Side-chain swaps in a nanobody against a putative small heat shock protein

The target was a putative small heat shock protein from Euryarchaeota.

Target sequence, possibly a single domain: MAALRVAPYVCAYSDENEENLHIEIELPGVDKKDITFKMQETSFSIDAARGDVRYVGTYAIGCPVDPDRAKATFRNGLLAVDVPYIQPAAEEVKQIPIAE

Starting nanobody, numbered sequentially along the chain: EVQLLESGGGEVQPGGSLRLSCAASGFTVDGSHISWYRQAPGKQREWVSTIMRTGRTFYAESVKGRFTISRDNAKNTLYLQMSSLRAEDTAVYYCAKEPVYKSKSEAGELQIYWGQGTLVTVKP

Predicted complex (target, then binder):
């Protein structure tokens, strides 16, 4: 029997200083081993199955993130992902030490 | 009702400049991450630049050093200053409100809000 494909509830917010993106995906009844979460600089996808339901979705991220630094945890049916934004190549700004 | 209206597109010679505008309503431009995207004929829409709530700016490598994103909070308007334009910059440019909220308690479902687009043509 084919599992029913559904889009999970997903939300995204940044921290106050806007250094990190936080993503939360509700996956009730899913075992951690059955979760596939993939991330690129400007997108992420979820594929997670339990018995009669398969949660699937692909989502755009506007400002790029660094997937190599993403951290994911799963607890109580909630997948939480924290990932830093890629900083633009900055003009070199140095704090000049003030001698005594 | 979030609305975004782009303007300022047109025809330009290689090496030329244009300034695009995006008039926003239904939200404040300094209360969201707002982005420019573009879509060339036959290609997928690609991210160009973002200005975050704090005012930090981010650019795709293909436009870095040539494009500048900015905003005018009093006019609730986003801008993209384009310079050193090239043929490959020809595209419909879209303003977008990103669905990244300032806190979990304010977060809703992921939904990007798009403008209608403004065409930029850089002559070959």
């Amino acid at each position: 029997m084919a599992a029913l494909r559904v889009a999970p509830y997903v939300c995204a917010y940044s921290d106050e200083n806007e250094e990190n993106l936080h993503i939360e995906i509700e996956l009730p009844g899913v075992d951690k081993k059955d979760i596939t979460f993939k991330m690129q600089e400007t997108s992420f996808s979820i594929d997670a199955a339990r018995g009669d339901v398969r949660y699937v979705g692909t989502y755009a991220i506007g400002c790029p993130v660094d997937p190599d630094r993403a951290k994911a945890t799963f607890r109580n049916g909630l997948l939480a992902v924290d990932v830093p934004y890629i900083q633009p190549a900055a003009e070199e700004v140095k704090q000049i030490p003030i001698a005594e | 009702e979030v609305q975004l209206l782009e303007s300022g597109g047109g025809e330009v010679q290689p090496g030329g400049s244009l300034r695009l505008s995006c008039a926003a309503s239904g939200f404040t431009v300094d209360g969201s991450h707002i982005s420019w995207y573009r879509q060339a004929p036959g290609k997928q829409r690609e991210w160009v630049s973002t200005i975050m709530r704090t005012g930090r700016t981010f650019y795709a490598e293909s436009v870095k050093g040539r494009f500048t994103i900015s905003r005018d909070n009093a006019k609730n308007t986003l801008y993209l200053q384009m310079s050193s334009l090239r043929a490959e910059d020809t595209a419909v440019y879209y303003c977008a409100k990103e669905p990244v909220y300032k806190s979990k308690s304010e977060a809703g479902e992921l939904q990007i809000y798009w403008g209608q687009g403004t065409l930029v043509t850089v002559k070959p």

All structures and binding outcomes here were predicted by computer, and none was measured.

1. The first variant combined M52Q in the binder's CDR2 with E98V in CDR3, and the predicted consequence was a gain in binding. Q52 still lay against target E18 and C63, though it gave up methionine's contact with Y85. V98 packed against target G62, which the glutamate had only grazed, and binder S35 gained a hydrogen bond to the backbone of that glycine. Removing a charge beside this uncharged loop may have helped, but neither swap was tested alone. Both entered the running best.

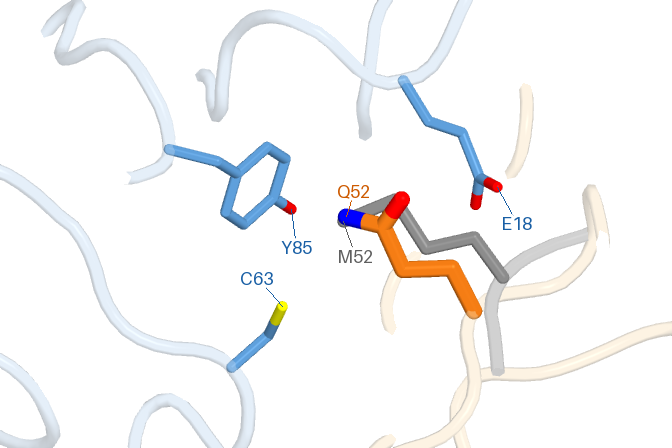
M52Q beside target E18, C63 and Y85, with the old side chain in gray, the new one in orange and target residues in blue. Each close-up shows one of several predicted models, with close polar atoms joined by dashes; only those that persist from model to model count as bonds in the text.

2. V100L, K104Y and E109I, all in CDR3, were expected to weaken binding greatly. Binder V100 had rested on target A12, Y13, S14 and L21, K104 had formed a salt bridge with target E24, and E109 had held target Y9. All three replacements made only glancing contact, and binder Y101 lost its backbone hydrogen bond to target S14. The loop appeared to have loosened as a whole, and the swaps were discarded.

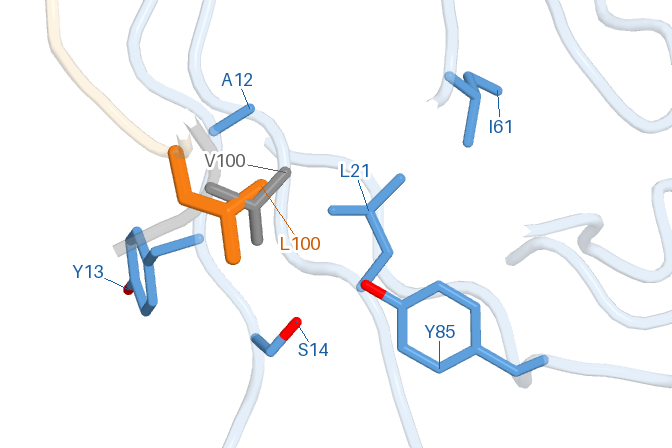
V100L among target A12, Y13, S14 and L21.

3. With T54R and F58V in CDR2, the binder underperformed the running best in the prediction. R54 kept a backbone hydrogen bond to target E18 and reached N17, but lacked the bond made by threonine's hydroxyl. V58 still touched target C63 and P64, yet fell short of P88. Aromatic rings pack well against proline, so losing the ring was one plausible cost. Neither swap was kept.

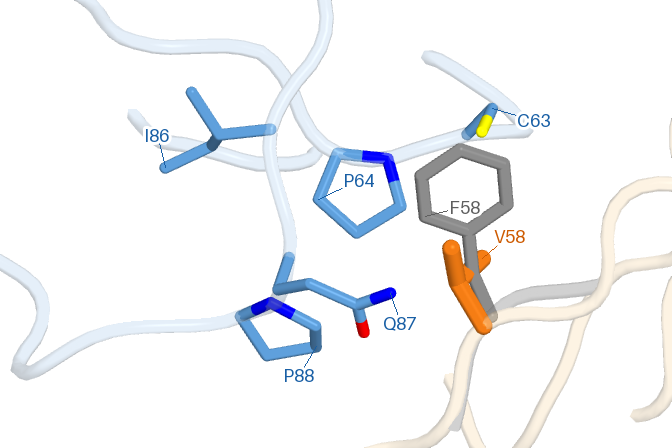
F58V beside target C63, P64 and P88.

4. T54N and K104V came next, and the computed effect on complex formation was a large loss. Binder T54 had hydrogen-bonded to target E18, while K104 had lain along target Y13 and paired with E24. Valine has neither the reach nor the charge for that pairing. The variant could not be placed reliably on the target, however, so this explanation remained conjecture. The running best stood.

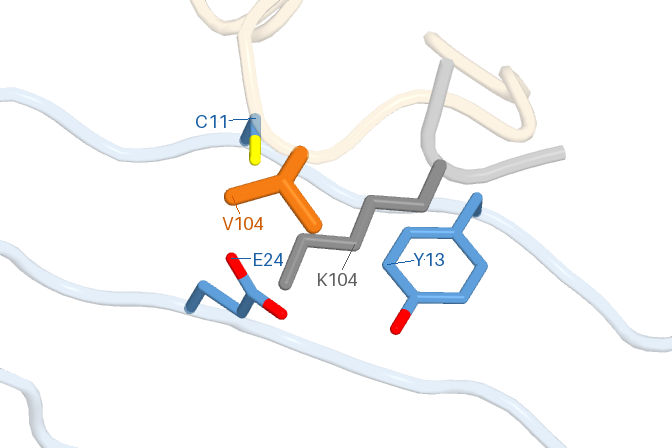
K104V near target C11, Y13 and E24, with the variant laid onto the earlier design's pose.

5. F58L in CDR2 and S103T in CDR3 were predicted to weaken binding sharply. Like valine before it, L58 retained target C63 and P64 and lost P88. Binder position 103 only skimmed target Y13 and S14 with either side chain. The repeated loss suggested a preference for a ring at 58, although these modest contact changes did not explain the size of the drop. Both swaps were dropped.

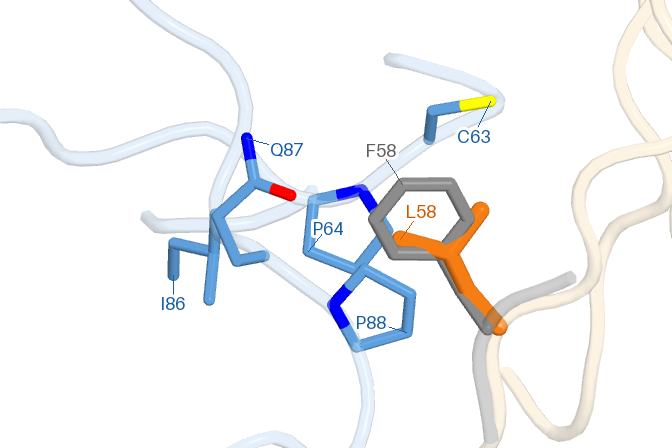
F58L with target C63, P64, I86, Q87 and P88.

6. A variant carrying H33F in CDR1 and T54H in CDR2 outperformed the running best in modelled binding. F33 traded histidine's hydrogen bond to target E18 for broader packing across E18, C63 and Y85, a partly nonpolar patch that probably suited a phenyl ring. H54 kept the backbone hydrogen bond to target E18 without threonine's side-chain bond, and binder R56 also lost its bond to that residue. These polar contacts thus seemed expendable in this setting. Both swaps were carried forward.

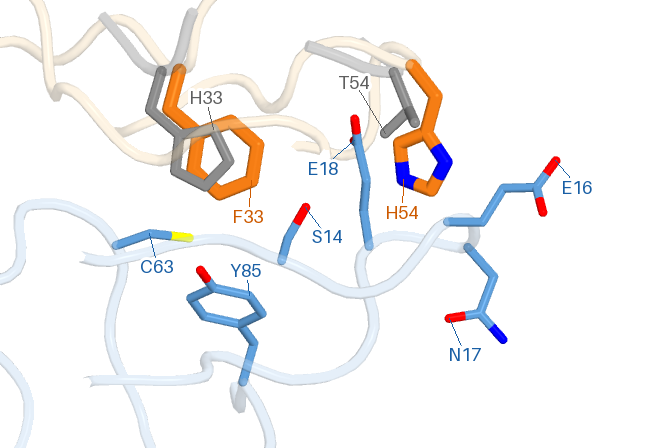
H33F and T54H around target N17, E18, C63 and Y85.

7. For R53T in CDR2 with L110K in CDR3, the predicted result was a loss of affinity. T53 still hydrogen-bonded to target E18, but arginine's salt bridge to it and hydrogen bond to S14 were gone. Binder L110 had paired backbones with target V10 and nestled against V10, F44 and Y59, whereas K110 merely brushed Y9 and V10. Either the broken ion pair or a charge facing a hydrophobic patch could have been responsible. The running best was unchanged.

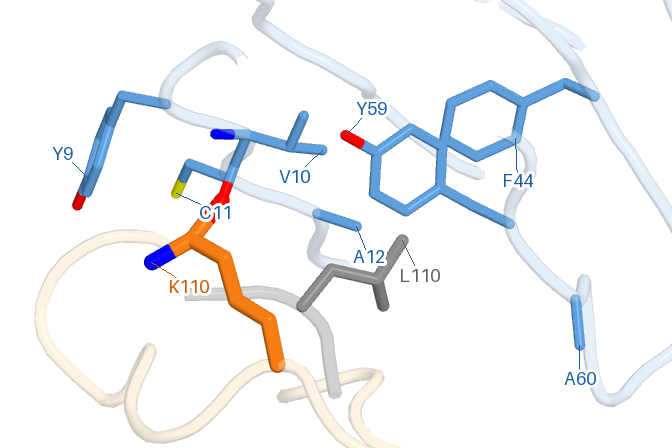
L110K near target V10, F44 and Y59.

8. K104R, E109R and L110A, all in CDR3, were expected to improve binding. R104 preserved the packing on target Y13 and the salt bridge with E24. R109 restored a backbone hydrogen bond to target Y9, and binder K64 gained a bond to the backbone of target P88. A110 lost target F44 and Y59 but touched C11 and, unlike lysine, kept the backbone pairing with V10. That pairing may have mattered more than leucine's bulk, though the arginines could have masked a cost. All three swaps were adopted.

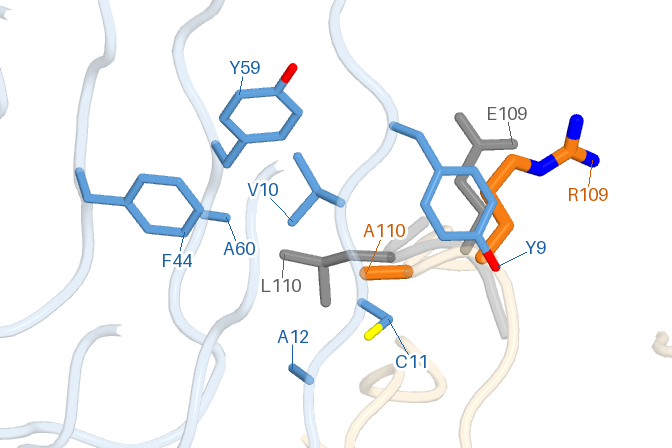
L110A and E109R beside target Y9, V10, C11, F44 and Y59.

9. Q52R and R56F were made together in CDR2, and the computed consequence was a large loss in binding. Binder Q52 had packed against target E18 and hydrogen-bonded to its backbone, while R56 had hardly engaged E18 or Q87. No dependable structure of the complex emerged. A long arginine may have been hard to fit at 52, but there were no contacts to confirm it. The variant was set aside.

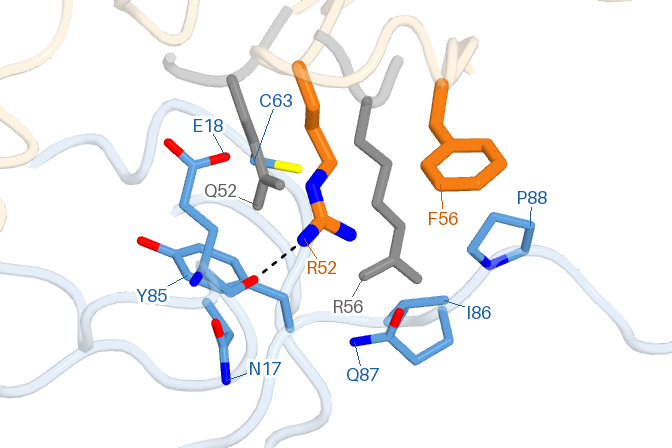
Q52R and R56F near target E18, C63, Y85 and Q87.

10. A110Y and I112F in CDR3 were predicted to strengthen binding. Y110 kept the backbone pairing with target V10, spread over V10, C11, A12, F44 and Y59, and hydrogen-bonded to the backbone of A60. F112 packed against target A60 and G62, where isoleucine had scarcely reached A60. The rings probably covered this nonpolar surface more fully, with tyrosine's hydroxyl able to satisfy a backbone group at its edge. Both joined the running best.

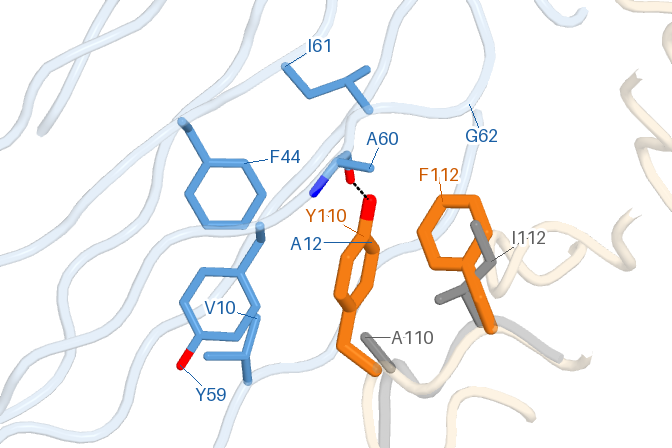
A110Y and I112F with target V10, F44, Y59, A60 and G62.

11. Given Q52N in CDR2 and A107I and Y110V in CDR3, the binder fell far below the running best in predicted affinity. Asparagine shortened the side chain that had reached the backbone of target E18, isoleucine added bulk where alanine had met target C11, and valine removed the ring that had covered target F44 and Y59. Any of these might have hurt, but the modelled complex was too uncertain to tell. None was retained.

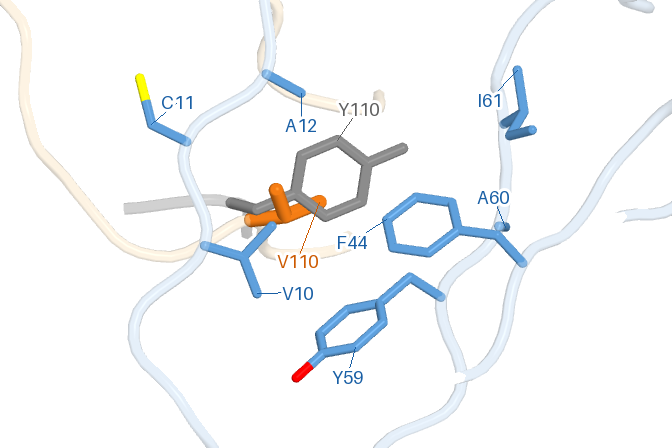
Y110V among target V10, F44, Y59 and A60.

12. V100M and K102Y in CDR3 brought a predicted loss in binding. M100 kept valine's contacts with target Y13, S14 and L21 and added A12, while binder position 102 stayed at the fringe. Nearby, binder Y101 lost its backbone pairing with target A12, and binder R53 its hydrogen bond to target S14. The longer methionine may have gained contact by nudging the neighbouring backbone out of line. The running best stayed as it was.

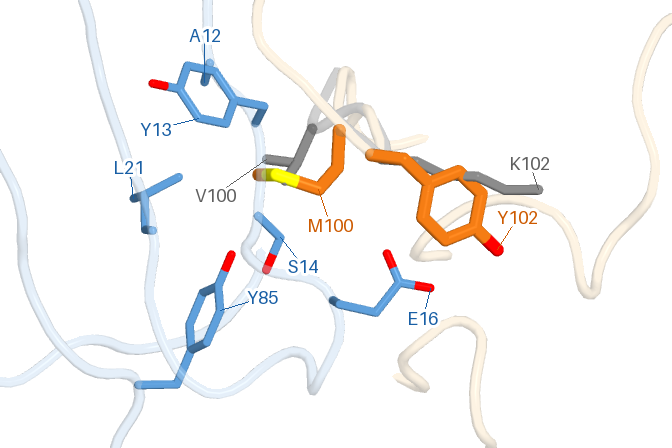
V100M and K102Y beside target A12, Y13, S14, E16 and L21.

13. F33S in CDR1 and Y110H in CDR3 were expected to weaken binding. S33 lost target C63 and Y85 and made only faint contact with E18. H110 preserved the hydrogen bonds to target V10 and A60 and the packing on V10 and Y59, but no longer covered C11, A12 or F44. Since those bonds survived, reduced nonpolar contact at one or both sites was the likely cause. Neither swap went forward.

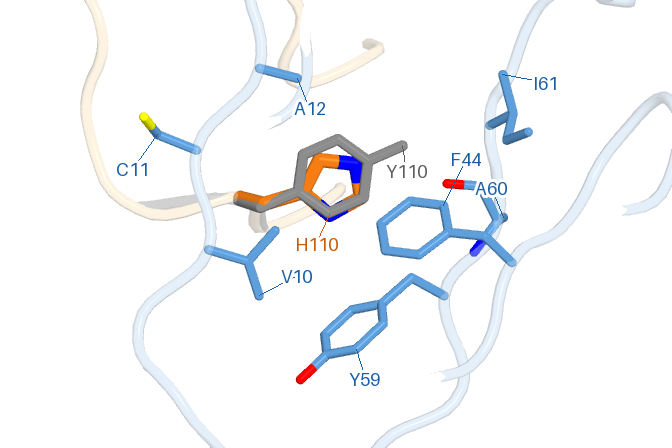
Y110H with target V10, C11, A12, F44, Y59 and A60.

14. With V100I, Y101G and E106D in CDR3, the binder was computed to perform about like the running best. I100, branched at the beta carbon as valine is, held the same target residues, Y13, S14 and L21. G101 maintained the backbone pairing with target A12 and S14, suggesting that the tyrosine ring had contributed little. Neither acid at binder position 106 had a lasting partner on the target. Binder R53 again lost its bond to target S14, this time without evident penalty. The swaps were not adopted.

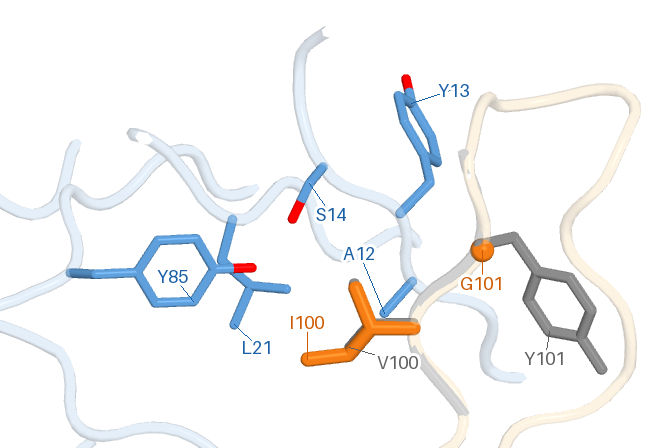
V100I and Y101G along target A12, Y13, S14 and L21.

15. H54T in CDR2 with Y101G in CDR3 made no clear difference to predicted binding. The restored threonine regained its side-chain hydrogen bond to target E18, and G101 again paired with the backbone of target A12 and S14. Unless the two effects cancelled, neither swap mattered much, which hinted that the gain in variant 6 had owed more to F33 than to H54. The running best was retained.

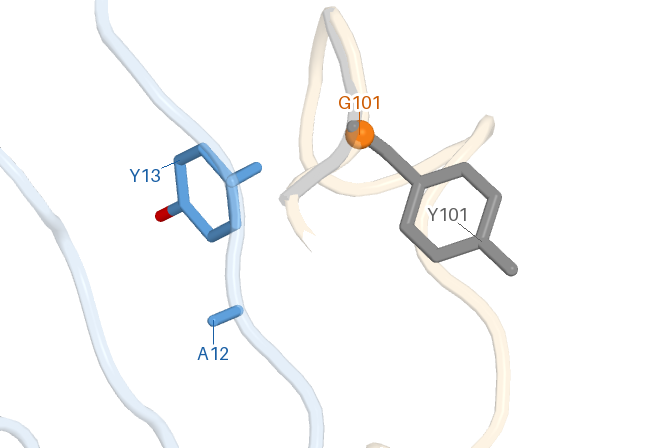
Y101G beside target A12 and Y13.

16. V100W and S103L in CDR3 were predicted to reduce affinity. W100 kept target L21 but left Y13 and S14, extending instead to A12, I61, G62, C63 and Y85. L103, like the serine, only grazed target Y13. Meanwhile binder R109 lost its hold on target Y9, and binder R53 its bond to target S14. The bulky indole may have shifted the loop enough to outweigh its wider contact. Both swaps were rejected.

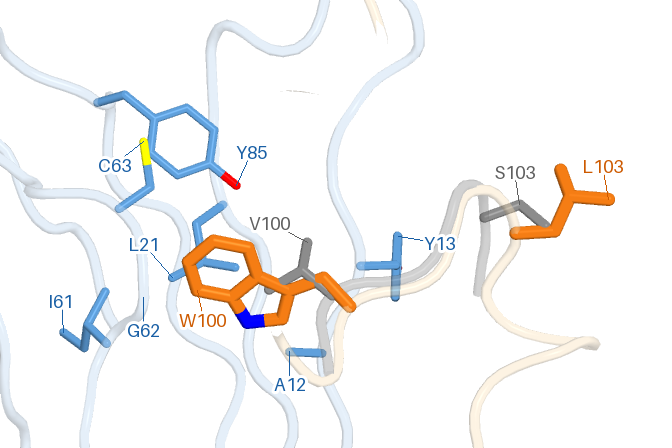
V100W and S103L among target A12, Y13, L21, I61, C63 and Y85.

The best design overall was variant 10, which was predicted to bind far better than the starting nanobody and had a confidently modelled interface. It carried H33F, M52Q, T54H, E98V, K104R, E109R, L110Y and I112F.

Final sequence: EVQLLESGGGEVQPGGSLRLSCAASGFTVDGSFISWYRQAPGKQREWVSTIQRHGRTFYAESVKGRFTISRDNAKNTLYLQMSSLRAEDTAVYYCAKVPVYKSRSEAGRYQFYWGQGTLVTVKP

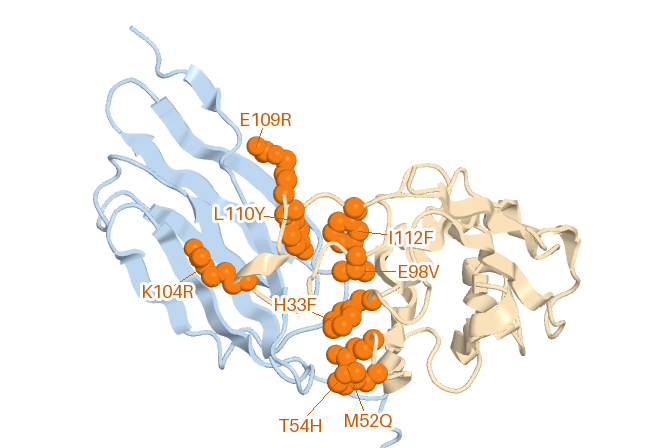
The final complex, with the target in pale blue, the binder in pale orange and side chains that differ from the start as orange spheres.

For this target, the predictions favored a CDR3 held by its backbone, with binder 101 bonded to target A12 and S14, binder 109 to target Y9, and binder 110 to target V10. The side chain at binder 101 seemed dispensable. Around these bonds, they favored valine or isoleucine at binder 100 against target Y13 and L21, and lysine or arginine at binder 104 opposite target E24. The best design covered target V10, F44 and Y59 with tyrosine at 110, target A60 and G62 with phenylalanine at 112, and G62 also with valine at 98.

In the other loops, the predictions favored phenylalanine at binder 33 against target C63 and Y85, and at binder 58 against target C63 and P64. Target E18 was best met by glutamine at binder 52, arginine at 53, and either histidine or threonine at 54.

Because the swaps came in groups, each preference remained an inference. With that caution, the predictions argued against removing the binder's positive charge at 53 or 104, shrinking the rings at 33 or 58, putting arginine or asparagine at 52, or placing lysine, valine or histidine at 110. They also disfavored leucine, methionine and tryptophan at 100, each of which was accompanied by lost hydrogen bonding between the CDR3 backbone and the target.